Mutating a minibinder against Arabidopsis PsbP domain-containing protein 2

An arginine on a loop just past a target strand marks this binding site, offering a partner both its charged side chain and its backbone. Nearby, strands and helices form a hydrophobic surface bordered by more basic residues. The target is the chloroplastic PsbP domain-containing protein 2 of Arabidopsis thaliana, and the binder is a three-helix design of 74 residues.

Target: MEELQRYTDSNNGFTLLIPSSYTKVEKAGANALFEELNNGSNNIGVVVSPVRIKSLDQFGSPQFVADKLINAEKRKESTKEAEVVSVGERAGLGQQVYEFEYKIDSTRGGIKRVFSAAFVSSNKLYLLNVVHSDKPENPLDSSTRMSLEQVLHSFDALPLT

Starting binder: MLTKKEKLEKLKEILEKLIEFAENFNFDAEEIEEFVEELNEIIDDDDDDDEIKELYAEAIFYALVLLGYYQYNQ

Co-folded model of the target and the binder:
């Protein structure tokens, strides 16, 4: 099982665990982006945007949000197919966190597994995407999946001081 | 002070532009962020109309997906 290290962004107000084999890269539009060493198609990204809601349930249920996310994914030029695999939720620090798993067949690297989470905190919407290859000839193995699920479940707002 | 009809028209217009950005792959992060600001100017904190909420949600998630696309494809 791979070692995980906590990453904290005090400016944007979030934290998550990151596998030690991933390195932070700088990219326009990203609040944080981590790429697997020597394999940047496997990556973990966080986007944060201001919103006029106080909680994610003001948008709708986890399934409603999943539908909006998958519809946007299907519009990408690179997406051949996209499928929601599971939808769920958990408690975070002071808010609900919606969690999703979907499978994307992309012209940019083939079949991918995506673990995604969203929450609203302090009028900001946070979106995590954990992207990993999941091709039939080299599927996502269970040990790697467990590590990525730890990343997914660790994504949260920062505690107040 | 926007009416419901005016809010829906503005939200649809922004959503159409976000869709064009995705289809043409010709945008930058600042353009997306400016549309997010515009979306947040259109909607009131206490809007509870289903049509308004659905369009706002779709546009916001579309914008975030496009910002994430920028993250993973460079």
């Amino acid at each position: 099982m791979e070692e995980l290290q906590r990453y904290t962004d005090s400016n944007n107000g979030f934290t998550l665990l990151i596998p030690s084999s991933y390195t932070k890269v700088e990219k326009a539009g990203a609040n944080a982006l981590f790429e697997e060493l020597n394999n940047g198609s496997n990556n973990i990204g966080v986007v944060v945007s201001p919103v006029r809601i106080k909680s994610l349930d003001q948008f709708g249920s986890p399934q409603f949000v999943a539908d909006k996310l998958i519809n946007a994914e299907k519009r990408k030029e690179s997406t051949k197919e996209a499928e929601v695999v599971s939808v769920g939720e958990r408690a975070g620090l002071g808010q609900q966190v919606y969690e999703f798993e979907y499978k994307i067949d992309s012209t940019r690297g083939g079949i991918k597994r995506v673990f995604s989470a969203a929450f609203v905190s302090s009028n900001k919407l946070y979106l995590l995407n954990v992207v990993h290859s999941d091709k039939p000839e080299n599927p996502l193995d269970s040990s790697t999946r467990m590590s990525l699920e730890q990343v997914l479940h660790s994504f949260d707002a920062l505690p107040l001081t | 002070m926007l009416t419901k009809k005016e809010k829906l028209e503005k939200l649809k217009e922004i959503l159409e532009k976000l869709i064009e950005f995705a289809e043409n792959f010709n945008f930058d992060a600042e353009e997306i962020e400016e549309f997010v600001e515009e979306l947040n100017e259109i909607i009131d904190d206490d809007d509870d109309d289903d049509e308004i909420k659905e369009l706002y949600a779709e546009a916001i998630f579309y914008a975030l997906v496009l910002l994430g696309y920028y993250q993973y494809n460079q």

That arginine, target R52, initially meets binder N40, I43 and D45. The binder's third helix lays I60, F61 and L64 on the hydrophobic surface, while its E54 and E58 pair with target K68. Each candidate is made from the parent, the best design so far, and compared with it. All structures and binding effects here come from computation, not experiment.

The first candidate, F61L/Y62Q/L64K, comes out ahead in the prediction and becomes the parent. All three mutations lie in the third helix. Binder L61 keeps much of the phenylalanine's hydrophobic contact, and Q62 hydrogen bonds to target R75 and the A72 backbone, where tyrosine only rested. Binder K64 retains leucine's neighbours while bonding to target S49 and the backbones of V47 and L125. Adding polar bonds to existing packing may explain the gain, though no single mutation can take the credit.

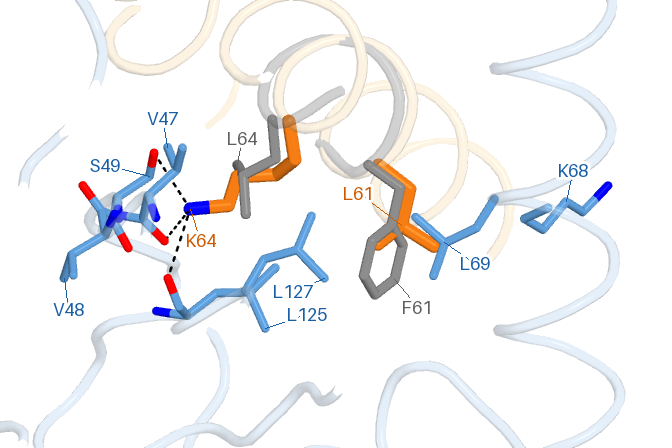
F61L and L64K near target V47, S49, L69 and L125, with old side chains gray, new ones orange and target residues blue. Dashes in these pictures mark polar contacts in a single prediction; only those that persist from model to model count as bonds in the text.

With E23N/L61I/Y72L, predicted affinity falls sharply. In the parent, E23 only grazes the target, L61 sits against target F59, K68 and L69, and Y72 reaches target I104, V114 and V131. The candidate cannot be placed reliably, so its contacts offer no explanation, and it is dropped.

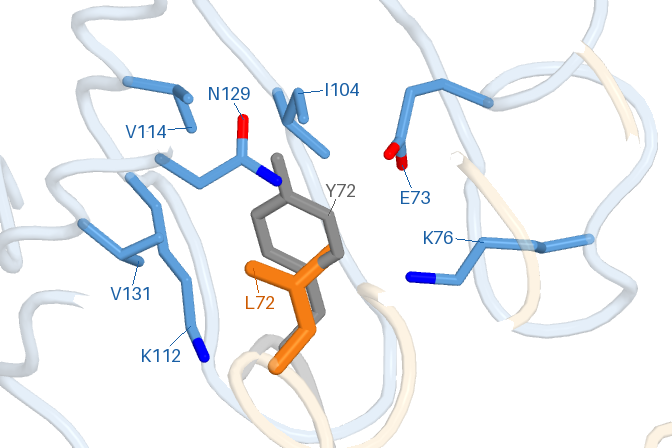
The site of Y72L, with target E73, I104, V114 and V131.

A29K/Y72R ranks slightly higher, and both mutations are kept. In the second helix, binder A29 touched target A28, whereas lysine only brushes the same loop. At binder position 72, arginine leaves tyrosine's largely hydrophobic patch to lie against target L33 and hydrogen bond with target N43 and the N129 backbone. These bonds may supply the small advantage.

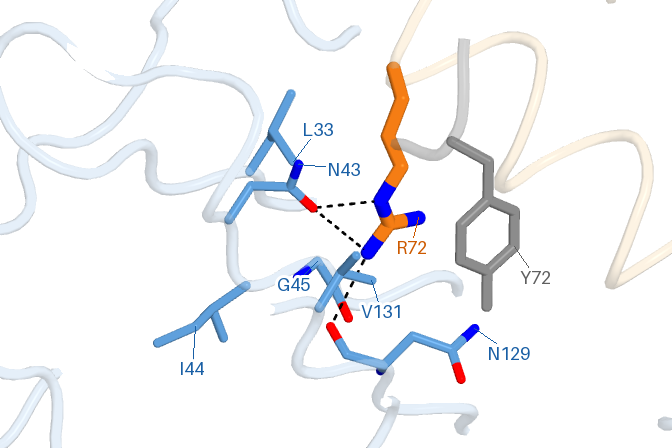
Y72R near target L33, N43 and N129, with the old binder laid onto the new pose.

Q71T is predicted to be strongly deleterious. Near the end of the third helix, the parent's glutamine bonds to the backbones of target A32 and V46 and touches L33. Threonine instead rests on the target loop from A28 to A30, without those bonds. It is probably too short to reach the strands, and glutamine stays.

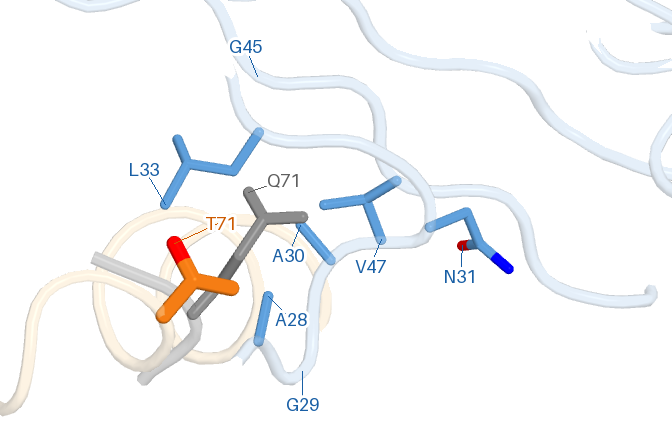
Q71T beside target A28, G29, A30 and L33.

Predicted affinity rises with D45E, which passes into the parent. Aspartate in this binder loop had come to make only glancing contact. Glutamate lies along target R52, forms a salt bridge with target K54 and hydrogen bonds to target N123. Since the charge is unchanged, the likely benefit is reach: one extra methylene brings the carboxylate to its partners.

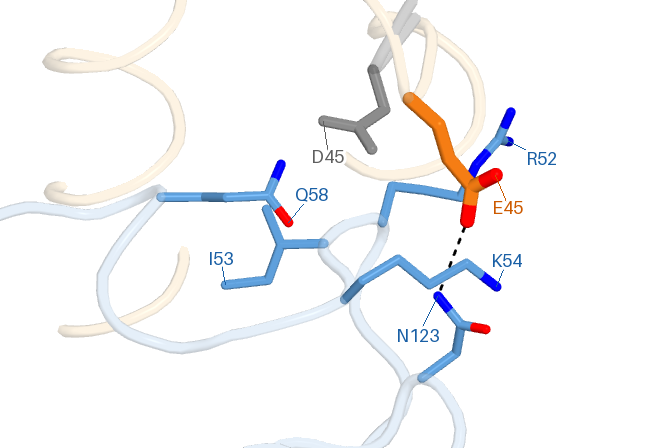
D45E with target R52, K54 and N123.

N40E/I43A comes out far behind in the prediction. The parent's N40, in the second helix, hydrogen bonds to the backbone of target P50 and, through its own backbone, to target R52, which binder I43 also touches. No dependable arrangement emerges for the candidate. Disrupting this cluster is a plausible cause, as glutamate cannot donate a hydrogen bond and alanine offers little surface.

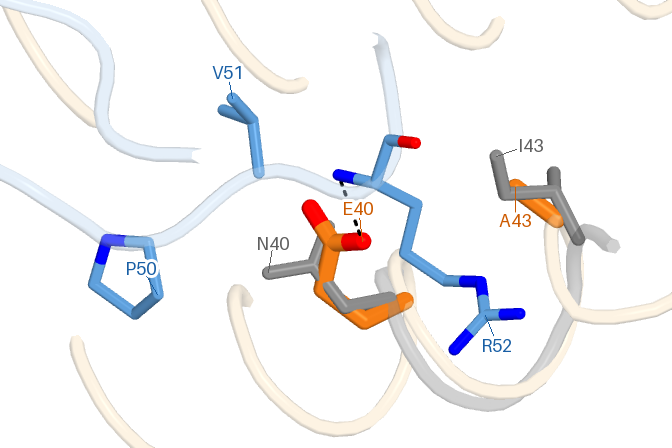
The sites of N40E and I43A, with target P50, V51 and R52.

K29D/Q62Y/N73L ranks much lower than the parent. Binder D29 gains a bond to the backbone of target G29, but Y62 gives up glutamine's bonds to target A72 and R75. Binder L73 replaces asparagine's bond to target R108 with a backbone bond to target K27. The lost side-chain bonds may outweigh the gains, although the three effects cannot be separated.

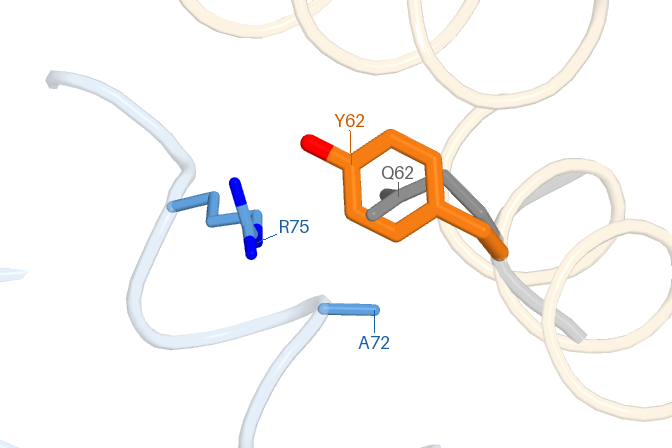
Q62Y against target A72 and R75.

Q62E/K64L is predicted to be probably deleterious and is not kept. Binder E62 makes a salt bridge with target R75 but loses the bond to the A72 backbone. Binder L64 still fits against the target strands, yet cannot make lysine's bonds to V47, S49 and L125 there. Both mutations remove hydrogen bond donors, which tentatively suggests that this surface rewards them.

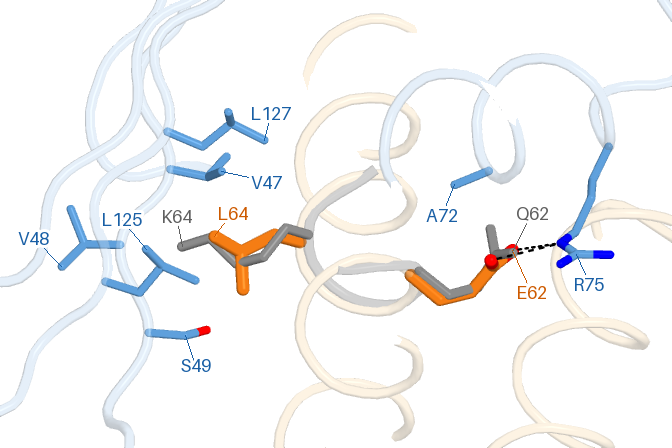
K64L and Q62E with target V47, S49, L125, A72 and R75.

For I19D/Y69D, predicted affinity falls slightly. Binder I19, in the first helix, and Y69, in the third, lean on target R75 and K76 respectively, and the aspartates add salt bridges to those same residues. However, tyrosine's bond to target S78 disappears, as does the backbone link between binder A22 and target E77. New charge pairs may not repay what they displace.

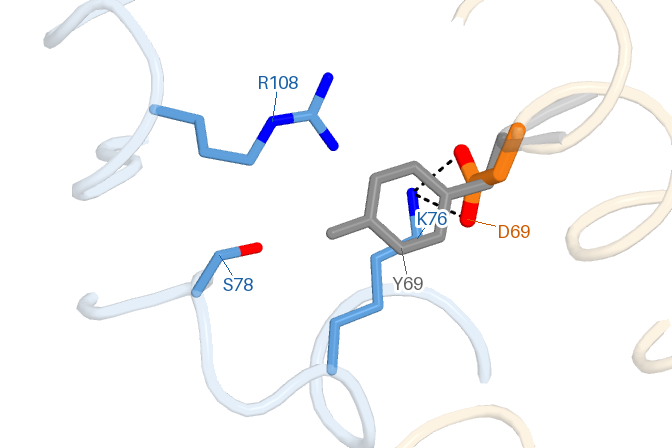
Y69D near target K76, S78 and R108.

Q71W ranks a little lower. Glutamine's bond to the backbone of target A32 gives way to one with the backbone of target A28, and the indole spreads over that loop and target V47. Retaining a backbone bond may be why tryptophan costs less than threonine.

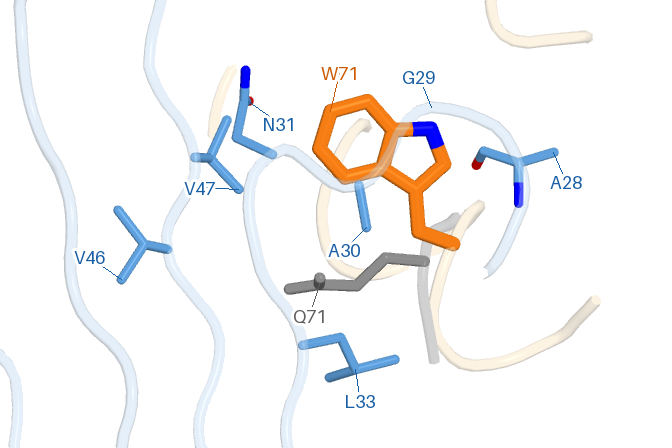
Q71W with target A28, G29, A30 and V47.

E23K/R72Y is predicted to be neutral, leaving the parent in place. Binder position 23 stays at the fringe of target R75 and E77 with either charge. Position 72 trades arginine's contact with target N43 for tyrosine's with target I104 and V131, plus a backbone bond to target K112. Any advantage of arginine here therefore seems small.

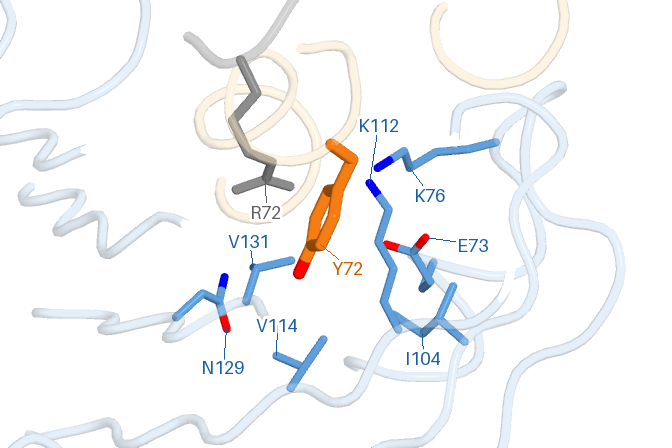
R72Y near target I104, K112 and V131, with the old binder laid onto the new pose.

Predicted affinity falls steeply with N40E/Q71A. The mutations remove binder amides that bond to the target backbone at P50 and A32, and the resulting complex is too uncertain to interpret. Both candidates containing N40E fare badly, but neither isolates it, and position 71 is sensitive by itself.

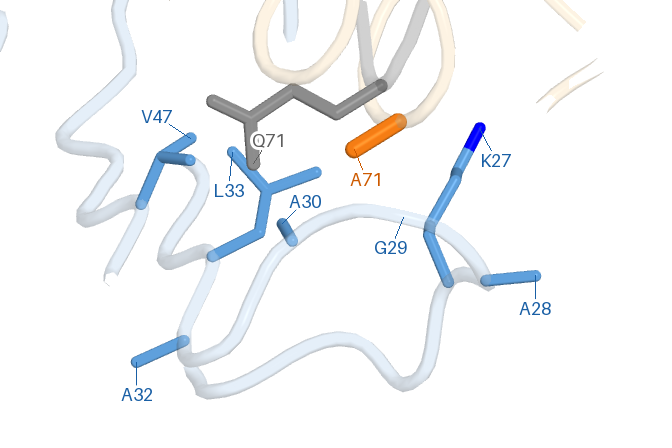
The site of Q71A, with target A30, A32 and L33.

I43V ranks about level with the parent and is not adopted. Isoleucine in this binder loop rests against target R52, whereas valine engages it through a backbone hydrogen bond. The position appears to tolerate a slightly smaller branched side chain.

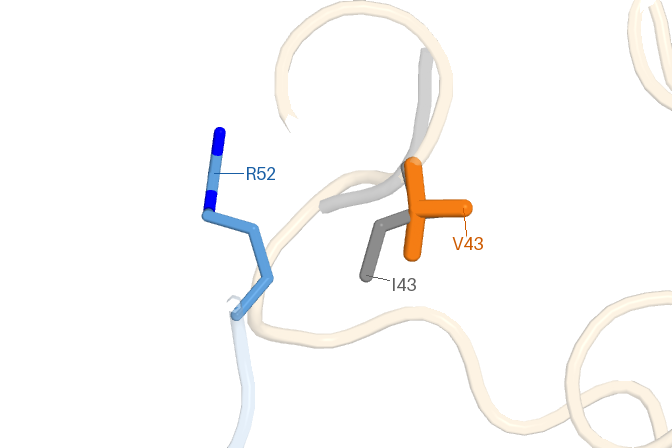
I43V beside target R52.

L61F/G68S leaves predicted affinity essentially unchanged, so the parent stands. Binder F61 keeps leucine's contacts with target F59, V65, K68 and L69 and adds L125. Binder S68 bonds to target N129, where glycine hardly met the target. Binder E54 meanwhile loses some packing, which may offset these additions.

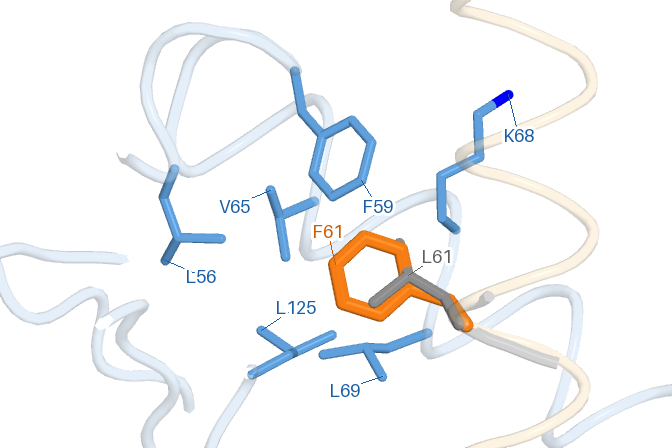
L61F among target F59, V65, K68, L69 and L125.

A22R comes out far behind in the prediction. In the first helix, alanine nestles against target R75 and K76 while its backbone bonds to that of target E77. Arginine forms a salt bridge with E77 but loses this close fit, and salt bridges elsewhere, to target K54 and K68, also vanish. Its bulk may shift the whole binder.

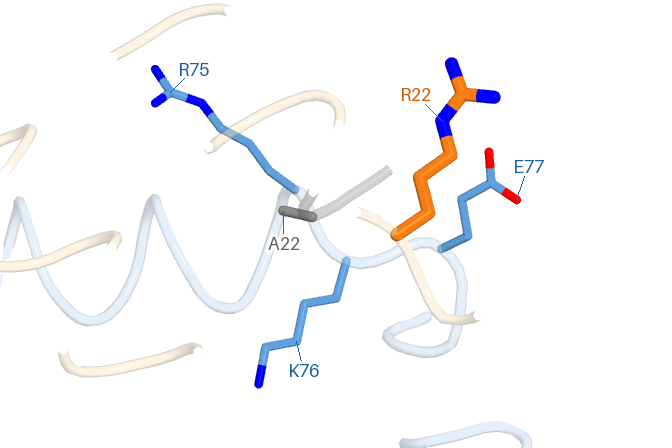
A22R with target R75, K76 and E77.

Q62S is predicted to be deleterious. Serine keeps a hydrogen bond to target R75 but neither touches target A72 nor bonds to its backbone. Tyrosine and glutamate also lack that backbone bond, so this single mutation supports the inference that glutamine's length and amide both matter.

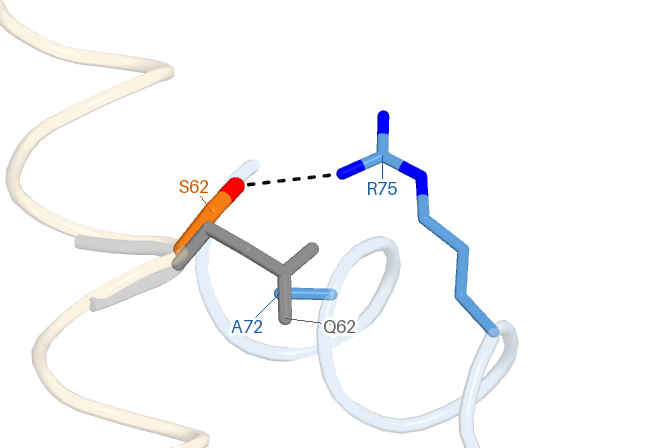
Q62S near target A72 and R75.

The best design overall carries A29K/D45E/F61L/Y62Q/L64K/Y72R. It ranks far higher than the start, and its interface is predicted with confidence.

Final binder: MLTKKEKLEKLKEILEKLIEFAENFNFDKEEIEEFVEELNEIIDEDDDDDEIKELYAEAILQAKVLLGYYQRNQ

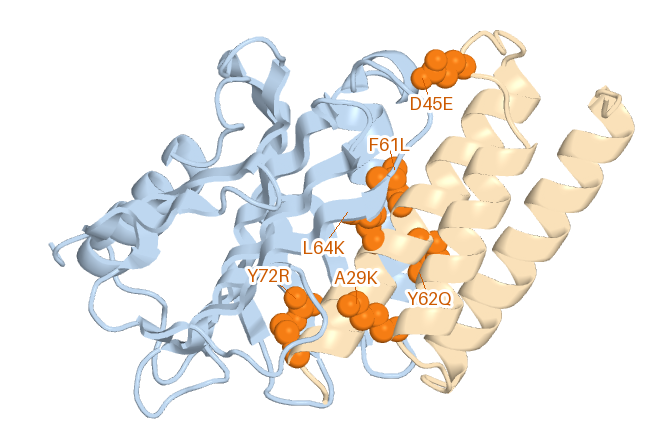
The whole final complex, with the target pale blue, the binder pale orange and side chains that differ from the start as orange spheres.

The predictions favor a binder whose third helix combines hydrophobic packing with hydrogen bonds to the target backbone. Leucine or phenylalanine at binder position 61 suits the surface around target F59 and L69. Glutamine at 62 links target A72 and R75, glutamine at 71 reaches the target strand at A32, and lysine at 64 probably helps by pairing a nonpolar stem with a donor tip. Away from that helix, they favor a small residue at binder position 22, glutamate at 45 to reach target K54 and, less certainly, asparagine at 40 with isoleucine or valine at 43 beside target R52. Binder positions 23 and 72 appear to allow some choice.

The predictions argue against adding bulk at binder position 22, shortening the glutamines at 62 and 71, and giving up backbone hydrogen bonds for new salt bridges, even along this target's basic rim.